# Tuning a nanobody against ribosomal protein eL18

The target is the archaeal large ribosomal subunit protein eL18.

Target sequence: MRKSRKNVVILGIIEDIIKRSHRDNSKMWREIARRLSRSASRSAEVNISRIARYTSESDVVAVPGKVLGSGIINHKVTVAAYAFSKKAREKIMNSGGECLSLTELAGRIPEGKGIRIME

Starting nanobody, numbered sequentially rather than by an antibody scheme: QVQLVESGGGLVQPGGSLRLSCAASRSLLDIFEMGWYRQAPGKERESVASHFVAGITFYADSVKGRFTISRDNAKNTVYLQMNSLKPEDTAVYYCTTESLDSEPESWGQGTQVTVSS

In silico complex, binder last:
């Protein structure tokens, strides 16, 4: 625990999501917290092309890591992630979607129903 | 797979204390959650305490203020300090872990705690 020092921002997010998942009995948010807790070398990095390939109009996706800007997306999707590159945010927004923090999405959908985890 | 060995159970009088230990076969830095469950005869297994990688702990209402979960990363061991024991704490206590990897959760064989005069 003490030897696995992540930056203060991600530790706060992990703590919040663990507390939320326990309170709301959400296996999905618990799984997000587990994946976020992995070492930085194992952090998810998901490109726009992968989101486009595996989602449909109005899907909701949670990424336990960073969304990167490579690729093209032509449909609206709501994406929550730890971080977005500038280009990724632009592409999602330009296609009518949303970019949320993981905490924001957990507030909207506490049980995590209908959310796809992508890595 | 993580192997778990519990110890420290036994017979104790009401009001007494016990410390349960759970030695893990892998580094606790690789573990997302460690927990203690208990099962009394004729009852369903219930969560007693849990300790997450982020230092977050949870306790069943029936043990809050009396039980404390902790970890010693150098010894790869999880502890449950049980104070002010009551007869209703009598149960088999199981240590459990969920790793940061995609492995199934692991369970120990259990250790008996009996609280009686």
């Amino acid at each position: 625990m003490r030897k696995s020092r992540k930056n203060v921002v991600i530790l706060g997010i992990i703590e919040d999501i663990i507390k939320r998942s326990h309170r709301d009995n959400s296996k999905m948010w618990r799984e997000i917290a587990r994946r976020l807790s992995r070492s930085a070398s194992r952090s998810a990095e998901v490109n726009i092309s992968r989101i486009a390939r595996y989602t449909s109009e109005s899907d909701v996706v949670a990424v336990p890591g960073k969304v990167l800007g490579s690729g093209i997306i032509n449909h609206k999707v709501t994406v929550a992630a730890y971080a977005f590159s500038k280009k990724a945010r632009e592409k999602i927004m330009n296609s009518g979607g949303e970019c949320l923090s993981l905490t924001e999405l957990a507030g909207r959908i506490p049980e995590g129903k209908g959310i796809r985890i992508m890595e | 797979q993580v192997q778990l060995v519990e110890s420290g159970g036994g017979l104790v009088q009401p009001g007494g204390s016990l410390r349960l230990s759970c030695a893990a076969s892998r580094s606790l830095l690789d573990i997302f959650e460690m927990g203690w469950y208990r099962q009394a005869p004729g009852k369903e297994r219930e969560s007693v305490a849990s300790h997450f990688v982020a230092g977050i702990t949870f306790y069943a209402d029936s043990v809050k203020g009396r039980f404390t979960i902790s970890r010693d990363n150098a010894k790869n061991t999880v502890y449950l300090q049980m104070n002010s024991l009551k007869p209703e704490d009598t149960a088999v206590y199981y240590c459990t872990t969920e790793s940061l990897d995609s492995e199934p959760e692991s369970w120990g064989q259990g250790t008996q705690v009996t609280v009686s005069s």

All structures and binding effects described here are predicted by computer, not measured in a lab.

## 1. What do F32W and F58G do to the nanobody?

Prediction: Computed binding goes down sharply. In the starting binder, Phe32 in CDR1 rests against the target's Ile18, Arg30, Ala33 and Arg34, while Phe58 in CDR2 covers target Ile18, Lys19 and His22. The variant has no reliable bound structure. Tryptophan may be too bulky, and glycine removes a whole ring, so either could be responsible.

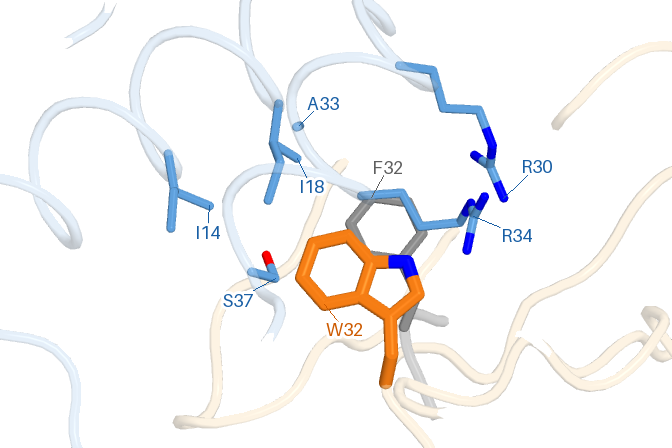
F32W near target Ile18, Ala33 and Arg34, with the old side chain gray, the new one orange and target residues blue. Only one of the repeated predictions is pictured each time, with dashes for its possible hydrogen bonds; only those that persist from model to model count as bonds in the text.

## 2. How do F32S, F52Q and V53L fare?

Prediction: Computed binding falls far below the start, and the binder cannot be placed with confidence. Its Phe32 and Phe52 both originally lie against target Ile18 and Arg30, while its Val53 only grazes target Ser37. Trading two rings for polar side chains probably strips away hydrophobic packing.

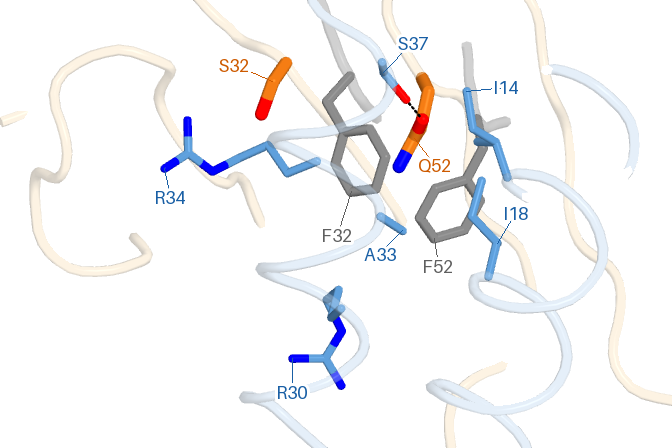
F32S and F52Q beside target Ile18, Arg30 and Arg34.

## 3. What happens with E33A, D101E and E103G?

Prediction: Computed binding goes up, and all three mutations carry forward. Binder position 33 gives up its salt bridge to target Arg30. In CDR3, the longer Glu101 keeps the salt bridge to target Arg42, and its backbone hydrogen bond is now to Arg38 instead of Arg34. Binder Gly103 just brushes target Arg34, while Phe32 trades target Arg30 for Ser37. No single mutation can take the credit.

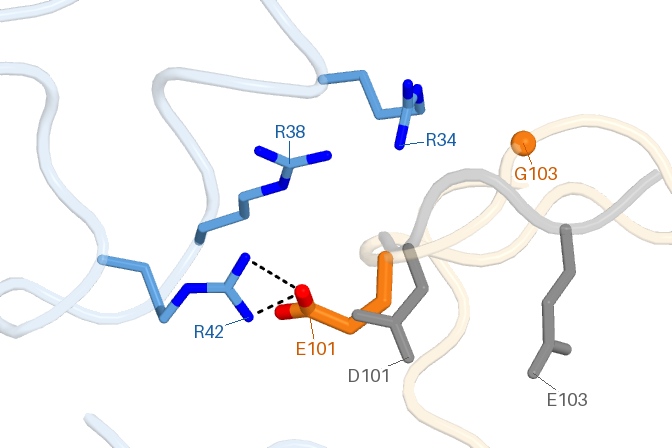
D101E and E103G with target Arg34, Arg38 and Arg42.

## 4. What about S27W and I56L?

Prediction: Computed binding drops below that of the best design so far, variant 3. Binder position 27 makes no lasting contact either way. Leu56 keeps isoleucine's contacts with target Glu15 and Ile18 and adds Lys19, while binder Phe32 loses target Ser37. These small shifts do not clearly explain the decline.

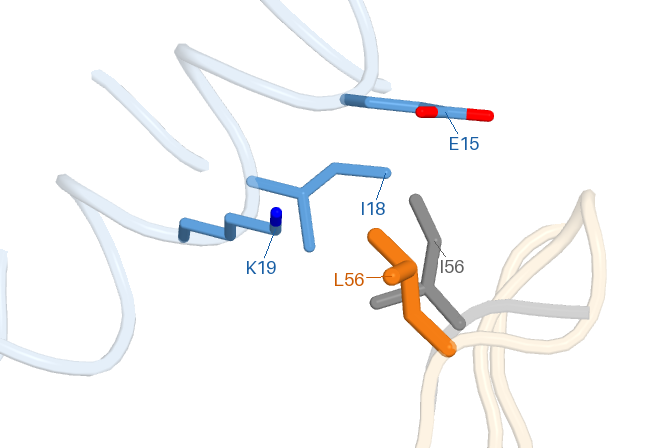
I56L against target Glu15, Ile18 and Lys19.

## 5. What follows from D30N and I56N?

Prediction: There is a large drop in computed binding, with no dependable pose. Binder Asp30 only skims target Met1, whereas Ile56 lies on target Glu15 and Ile18. A polar amide may suit that partly greasy surface poorly, though the two mutations are not separated.

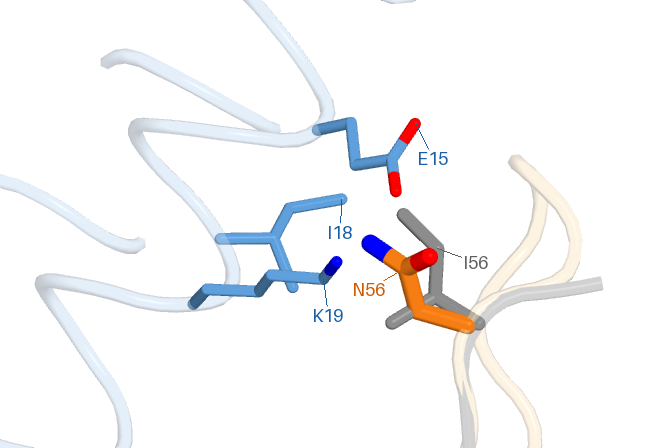
I56N laid onto the earlier design's pose, near target Glu15, Ile18 and Lys19.

## 6. How does the binder respond to F52W and F58Q?

Prediction: Computed binding goes down steeply. The pose shifts, and neither new side chain holds a contact, where both phenylalanines had covered target Ile18. Binder Leu100 and Glu101 also lose their backbone hydrogen bonds to target Arg38, suggesting that the CDR2 rings help position the whole nanobody.

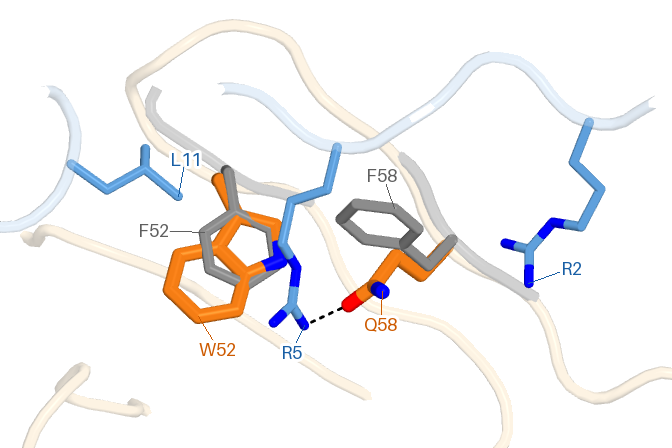
F52W and F58Q, with the earlier binder laid onto the variant's pose, near target Arg2, Arg5 and Leu11.

## 7. What do F32L and F52S change?

Prediction: Computed binding is far lower, and no convincing complex emerges. Leucine is hydrophobic but lacks the flat face that binder Phe32 presents to target Ile18, Ala33, Arg34 and Ser37. Serine is probably too small and polar to replace binder Phe52 against target Ile18 and Arg30.

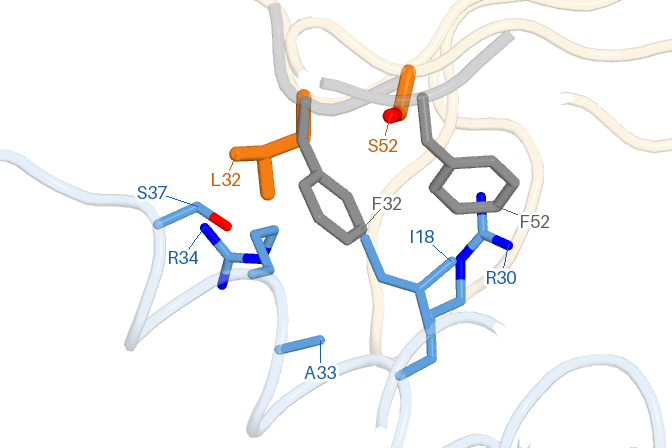
F32L and F52S laid onto the earlier design's pose, beside target Ile18, Arg30 and Arg34.

## 8. Where do L29I and F32G lead?

Prediction: The pair sends computed binding far down, leaving the binder's placement uncertain. L29I is a conservative swap at a position that hardly reaches target Met1. The likelier cause is F32G, which deletes a well-packed ring and may loosen CDR1.

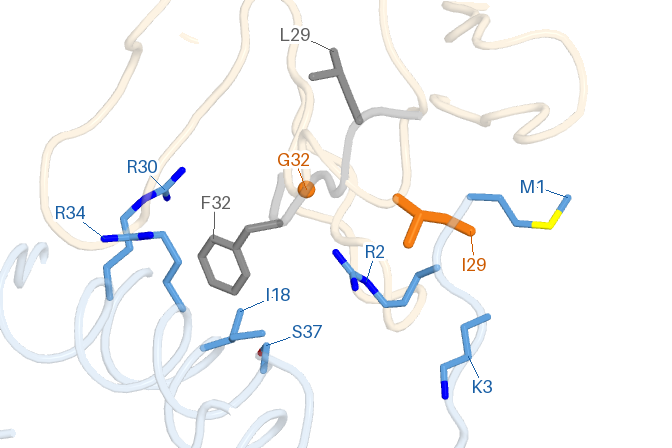
L29I and F32G laid onto the earlier design's pose, near target Met1, Ile18 and Arg34.

## 9. What is the effect of F32Y and L100N?

Prediction: Computed binding falls heavily, with no trustworthy pose. Tyrosine adds a hydroxyl to the binder's closely packed ring. Binder Leu100 had leaned on target Ser37 while its backbone hydrogen-bonded to Arg34 and Arg38. Asparagine has the same backbone groups but may support that arrangement less well.

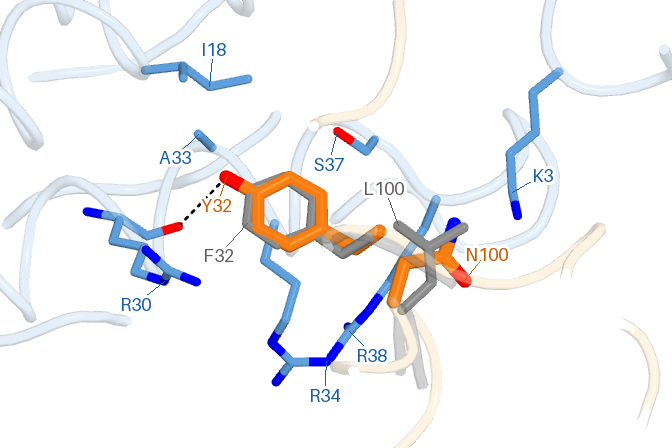
F32Y and L100N among target Ile18, Arg34, Ser37 and Arg38.

## 10. What if F32Y comes with D30E and S102E?

Prediction: Computed binding goes down. Binder Tyr32 keeps the ring's contacts and adds hydrogen bonds to the backbone of target Arg30 and Arg34. Binder Glu30 loses a faint contact with target Met1, and Glu102, like the serine, only brushes target Arg34. The new bonds may not repay the cost of burying a hydroxyl. The milder loss than in variant 9 hints that L100N contributes there.

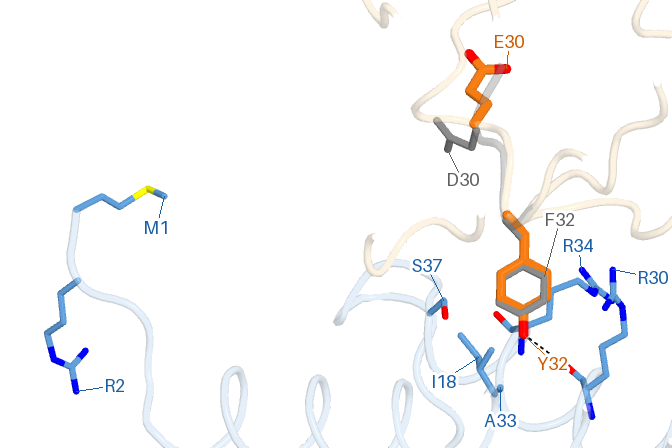
F32Y and D30E with target Met1, Arg30 and Arg34.

## 11. How do E101A and S102T compare?

Prediction: Computed binding stays about level with variant 3, which remains the best design so far. Binder Ala101 loses the salt bridge to target Arg42, and its backbone bonds to Arg34 instead of Arg38. Binder Thr102 stays marginal, and Ile56 picks up target Lys19. The salt bridge appears dispensable here.

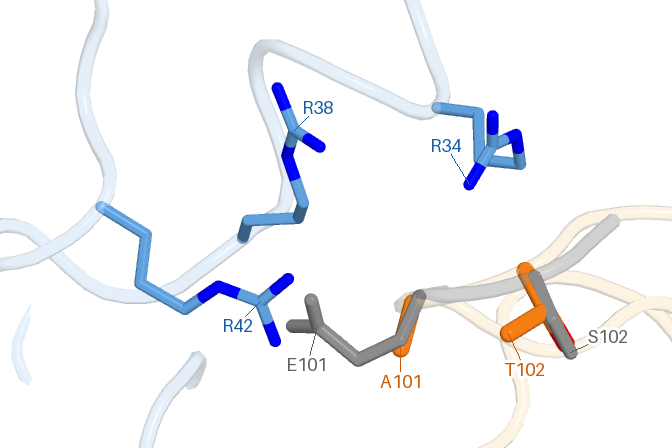
E101A and S102T near target Arg34, Arg38 and Arg42.

## 12. What if S102T is paired with I31F?

Prediction: Computed binding rises, and both mutations join the best design so far. The contacts do not explain why: binder position 31 has no stable contact before or after, and position 102 still only grazes target Arg34. An effect on loop shape is possible.

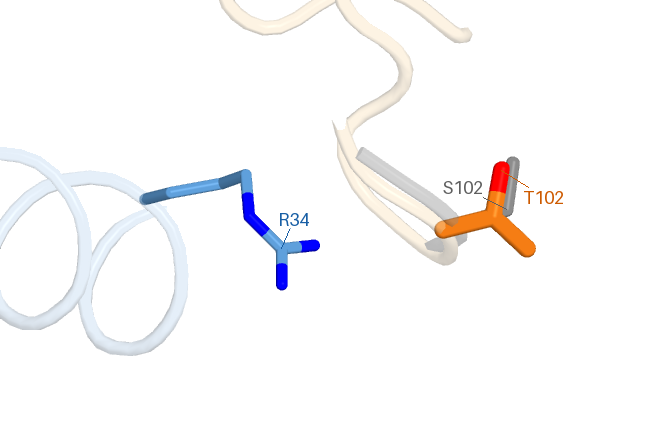
S102T beside target Arg34.

## 13. What comes of F58H and L100E?

Prediction: Computed binding ends up far below variant 12. Binder His58 retains target His22 but loses Ile18 and Lys19. Binder Glu100 keeps leucine's contacts and adds a salt bridge to target Arg2, while Leu29 and Phe52 gain contacts with target Met1 and His22, respectively. The lost hydrophobic cover may outweigh these additions, or the new charge may carry its own cost.

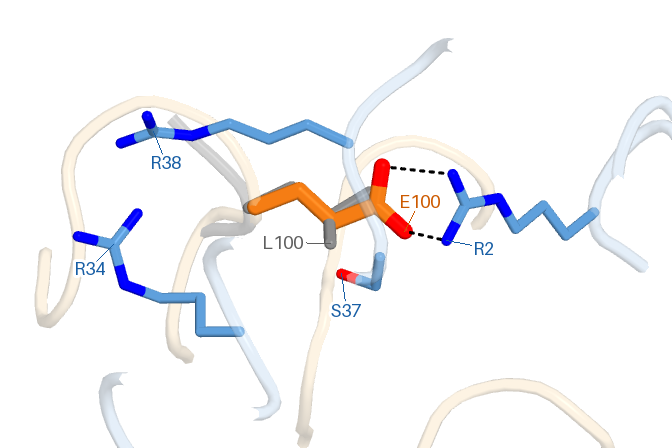
L100E with target Arg2, Arg34, Ser37 and Arg38.

## 14. How do F32L and L100F play out?

Prediction: Computed binding plunges, and no pose is reliable. The binder loses a ring beside target Ile18 and Ala33 and gains one where its Leu100 met target Ser37. Both positions stay hydrophobic, so shape probably matters at one or both.

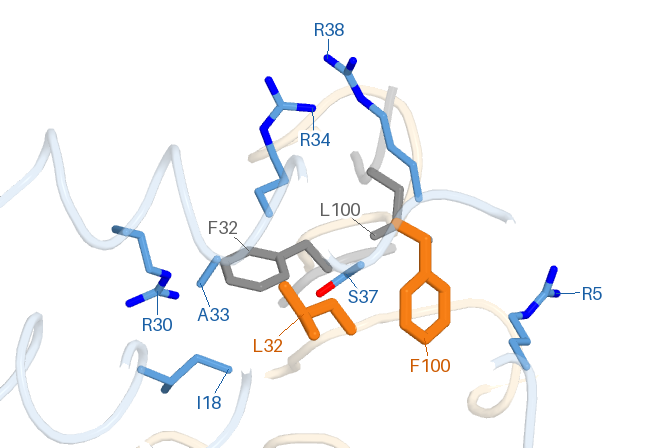
F32L and L100F near target Ile18, Arg34 and Ser37.

## 15. What do V53L, S99D and L100T bring?

Prediction: Computed binding is essentially unchanged, and the mutations are not kept. Binder Leu53 and Asp99 make only glancing contact with target Ser37 and Arg34, respectively. Binder Thr100 keeps target Ser37 and the backbone bond to Arg34, and now nestles against Arg38 instead of hydrogen-bonding to it. Binder Glu101 gains a hydrogen bond to the backbone of target Ser39. Leucine thus seems replaceable at position 100.

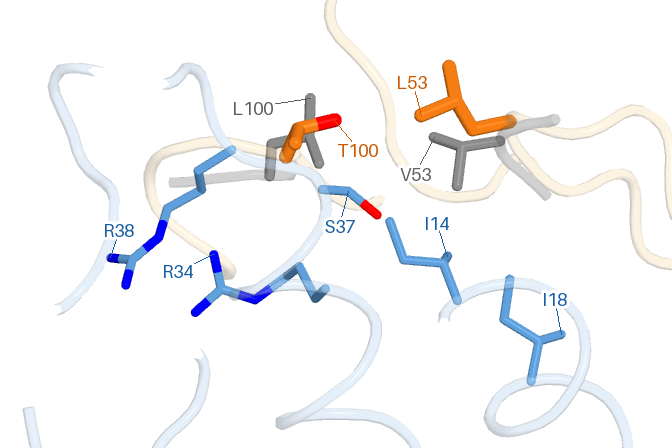
L100T and V53L among target Ile18, Arg34, Ser37 and Arg38.

## 16. What happens with A54L and G55D?

Prediction: Computed binding goes up from variant 12, and both mutations are kept. Neither CDR2 position previously held a contact. Now Leu54 reaches target Met1, Lys3, Leu11, Ile14 and Glu15, while Asp55 lightly touches target Lys3. Target Met1 also gains a backbone-to-backbone hydrogen bond with binder Leu29 and contacts with binder Val53 and Leu100. Leucine plausibly fills an unused hydrophobic patch, though its effect is not isolated.

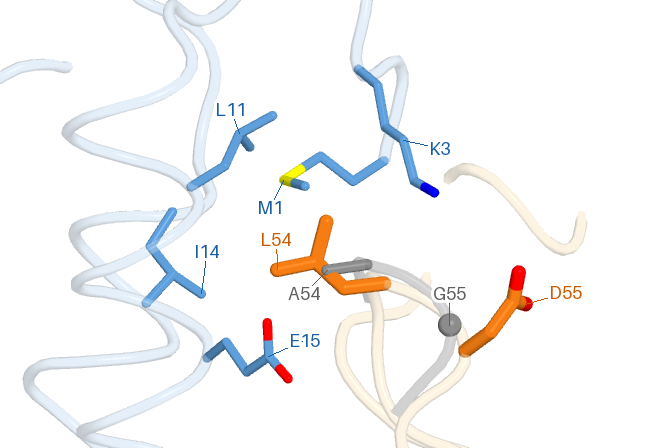
A54L and G55D with target Met1, Lys3, Leu11, Ile14 and Glu15.

## What this target wants from a binder

Variant 16 is the best overall, with computed binding far above the start. It carries I31F, E33A, A54L, G55D, D101E, S102T and E103G.

Final sequence: QVQLVESGGGLVQPGGSLRLSCAASRSLLDFFAMGWYRQAPGKERESVASHFVLDITFYADSVKGRFTISRDNAKNTVYLQMNSLKPEDTAVYYCTTESLETGPESWGQGTQVTVSS

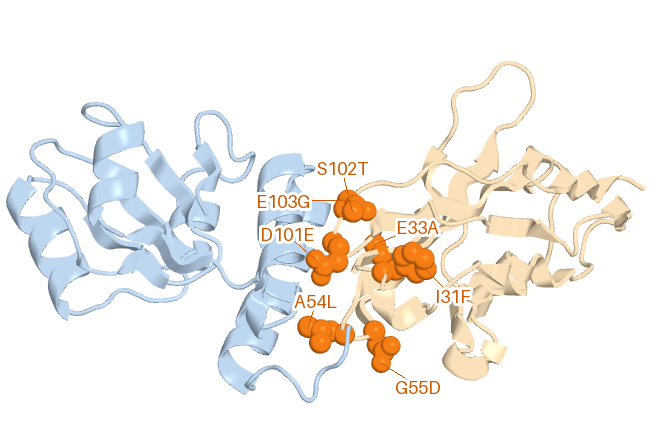
The final complex, with the target pale blue, the binder pale orange and side chains that differ from the start as orange spheres.

The predictions favor hydrophobic cover around target Ile18, supplied by binder Phe32, Phe52, Phe58 and Ile56, with Leu54 extending it toward target Leu11, Ile14 and the N-terminus. CDR3 meets the target's arginines: acidic Glu98 pairs with Arg30 and Arg34, and the backbone at binder position 100, as leucine or threonine, bonds to Arg34. The salt bridge from binder Glu101 to target Arg42 looks optional.

The predictions disfavor replacing those three phenylalanines or Ile56. Every variant that does so lowers computed binding, though always alongside other mutations, and added hydrogen bonds or salt bridges do not rescue those that gain them. The favored approach is to preserve this core and add nonpolar contact at its edge.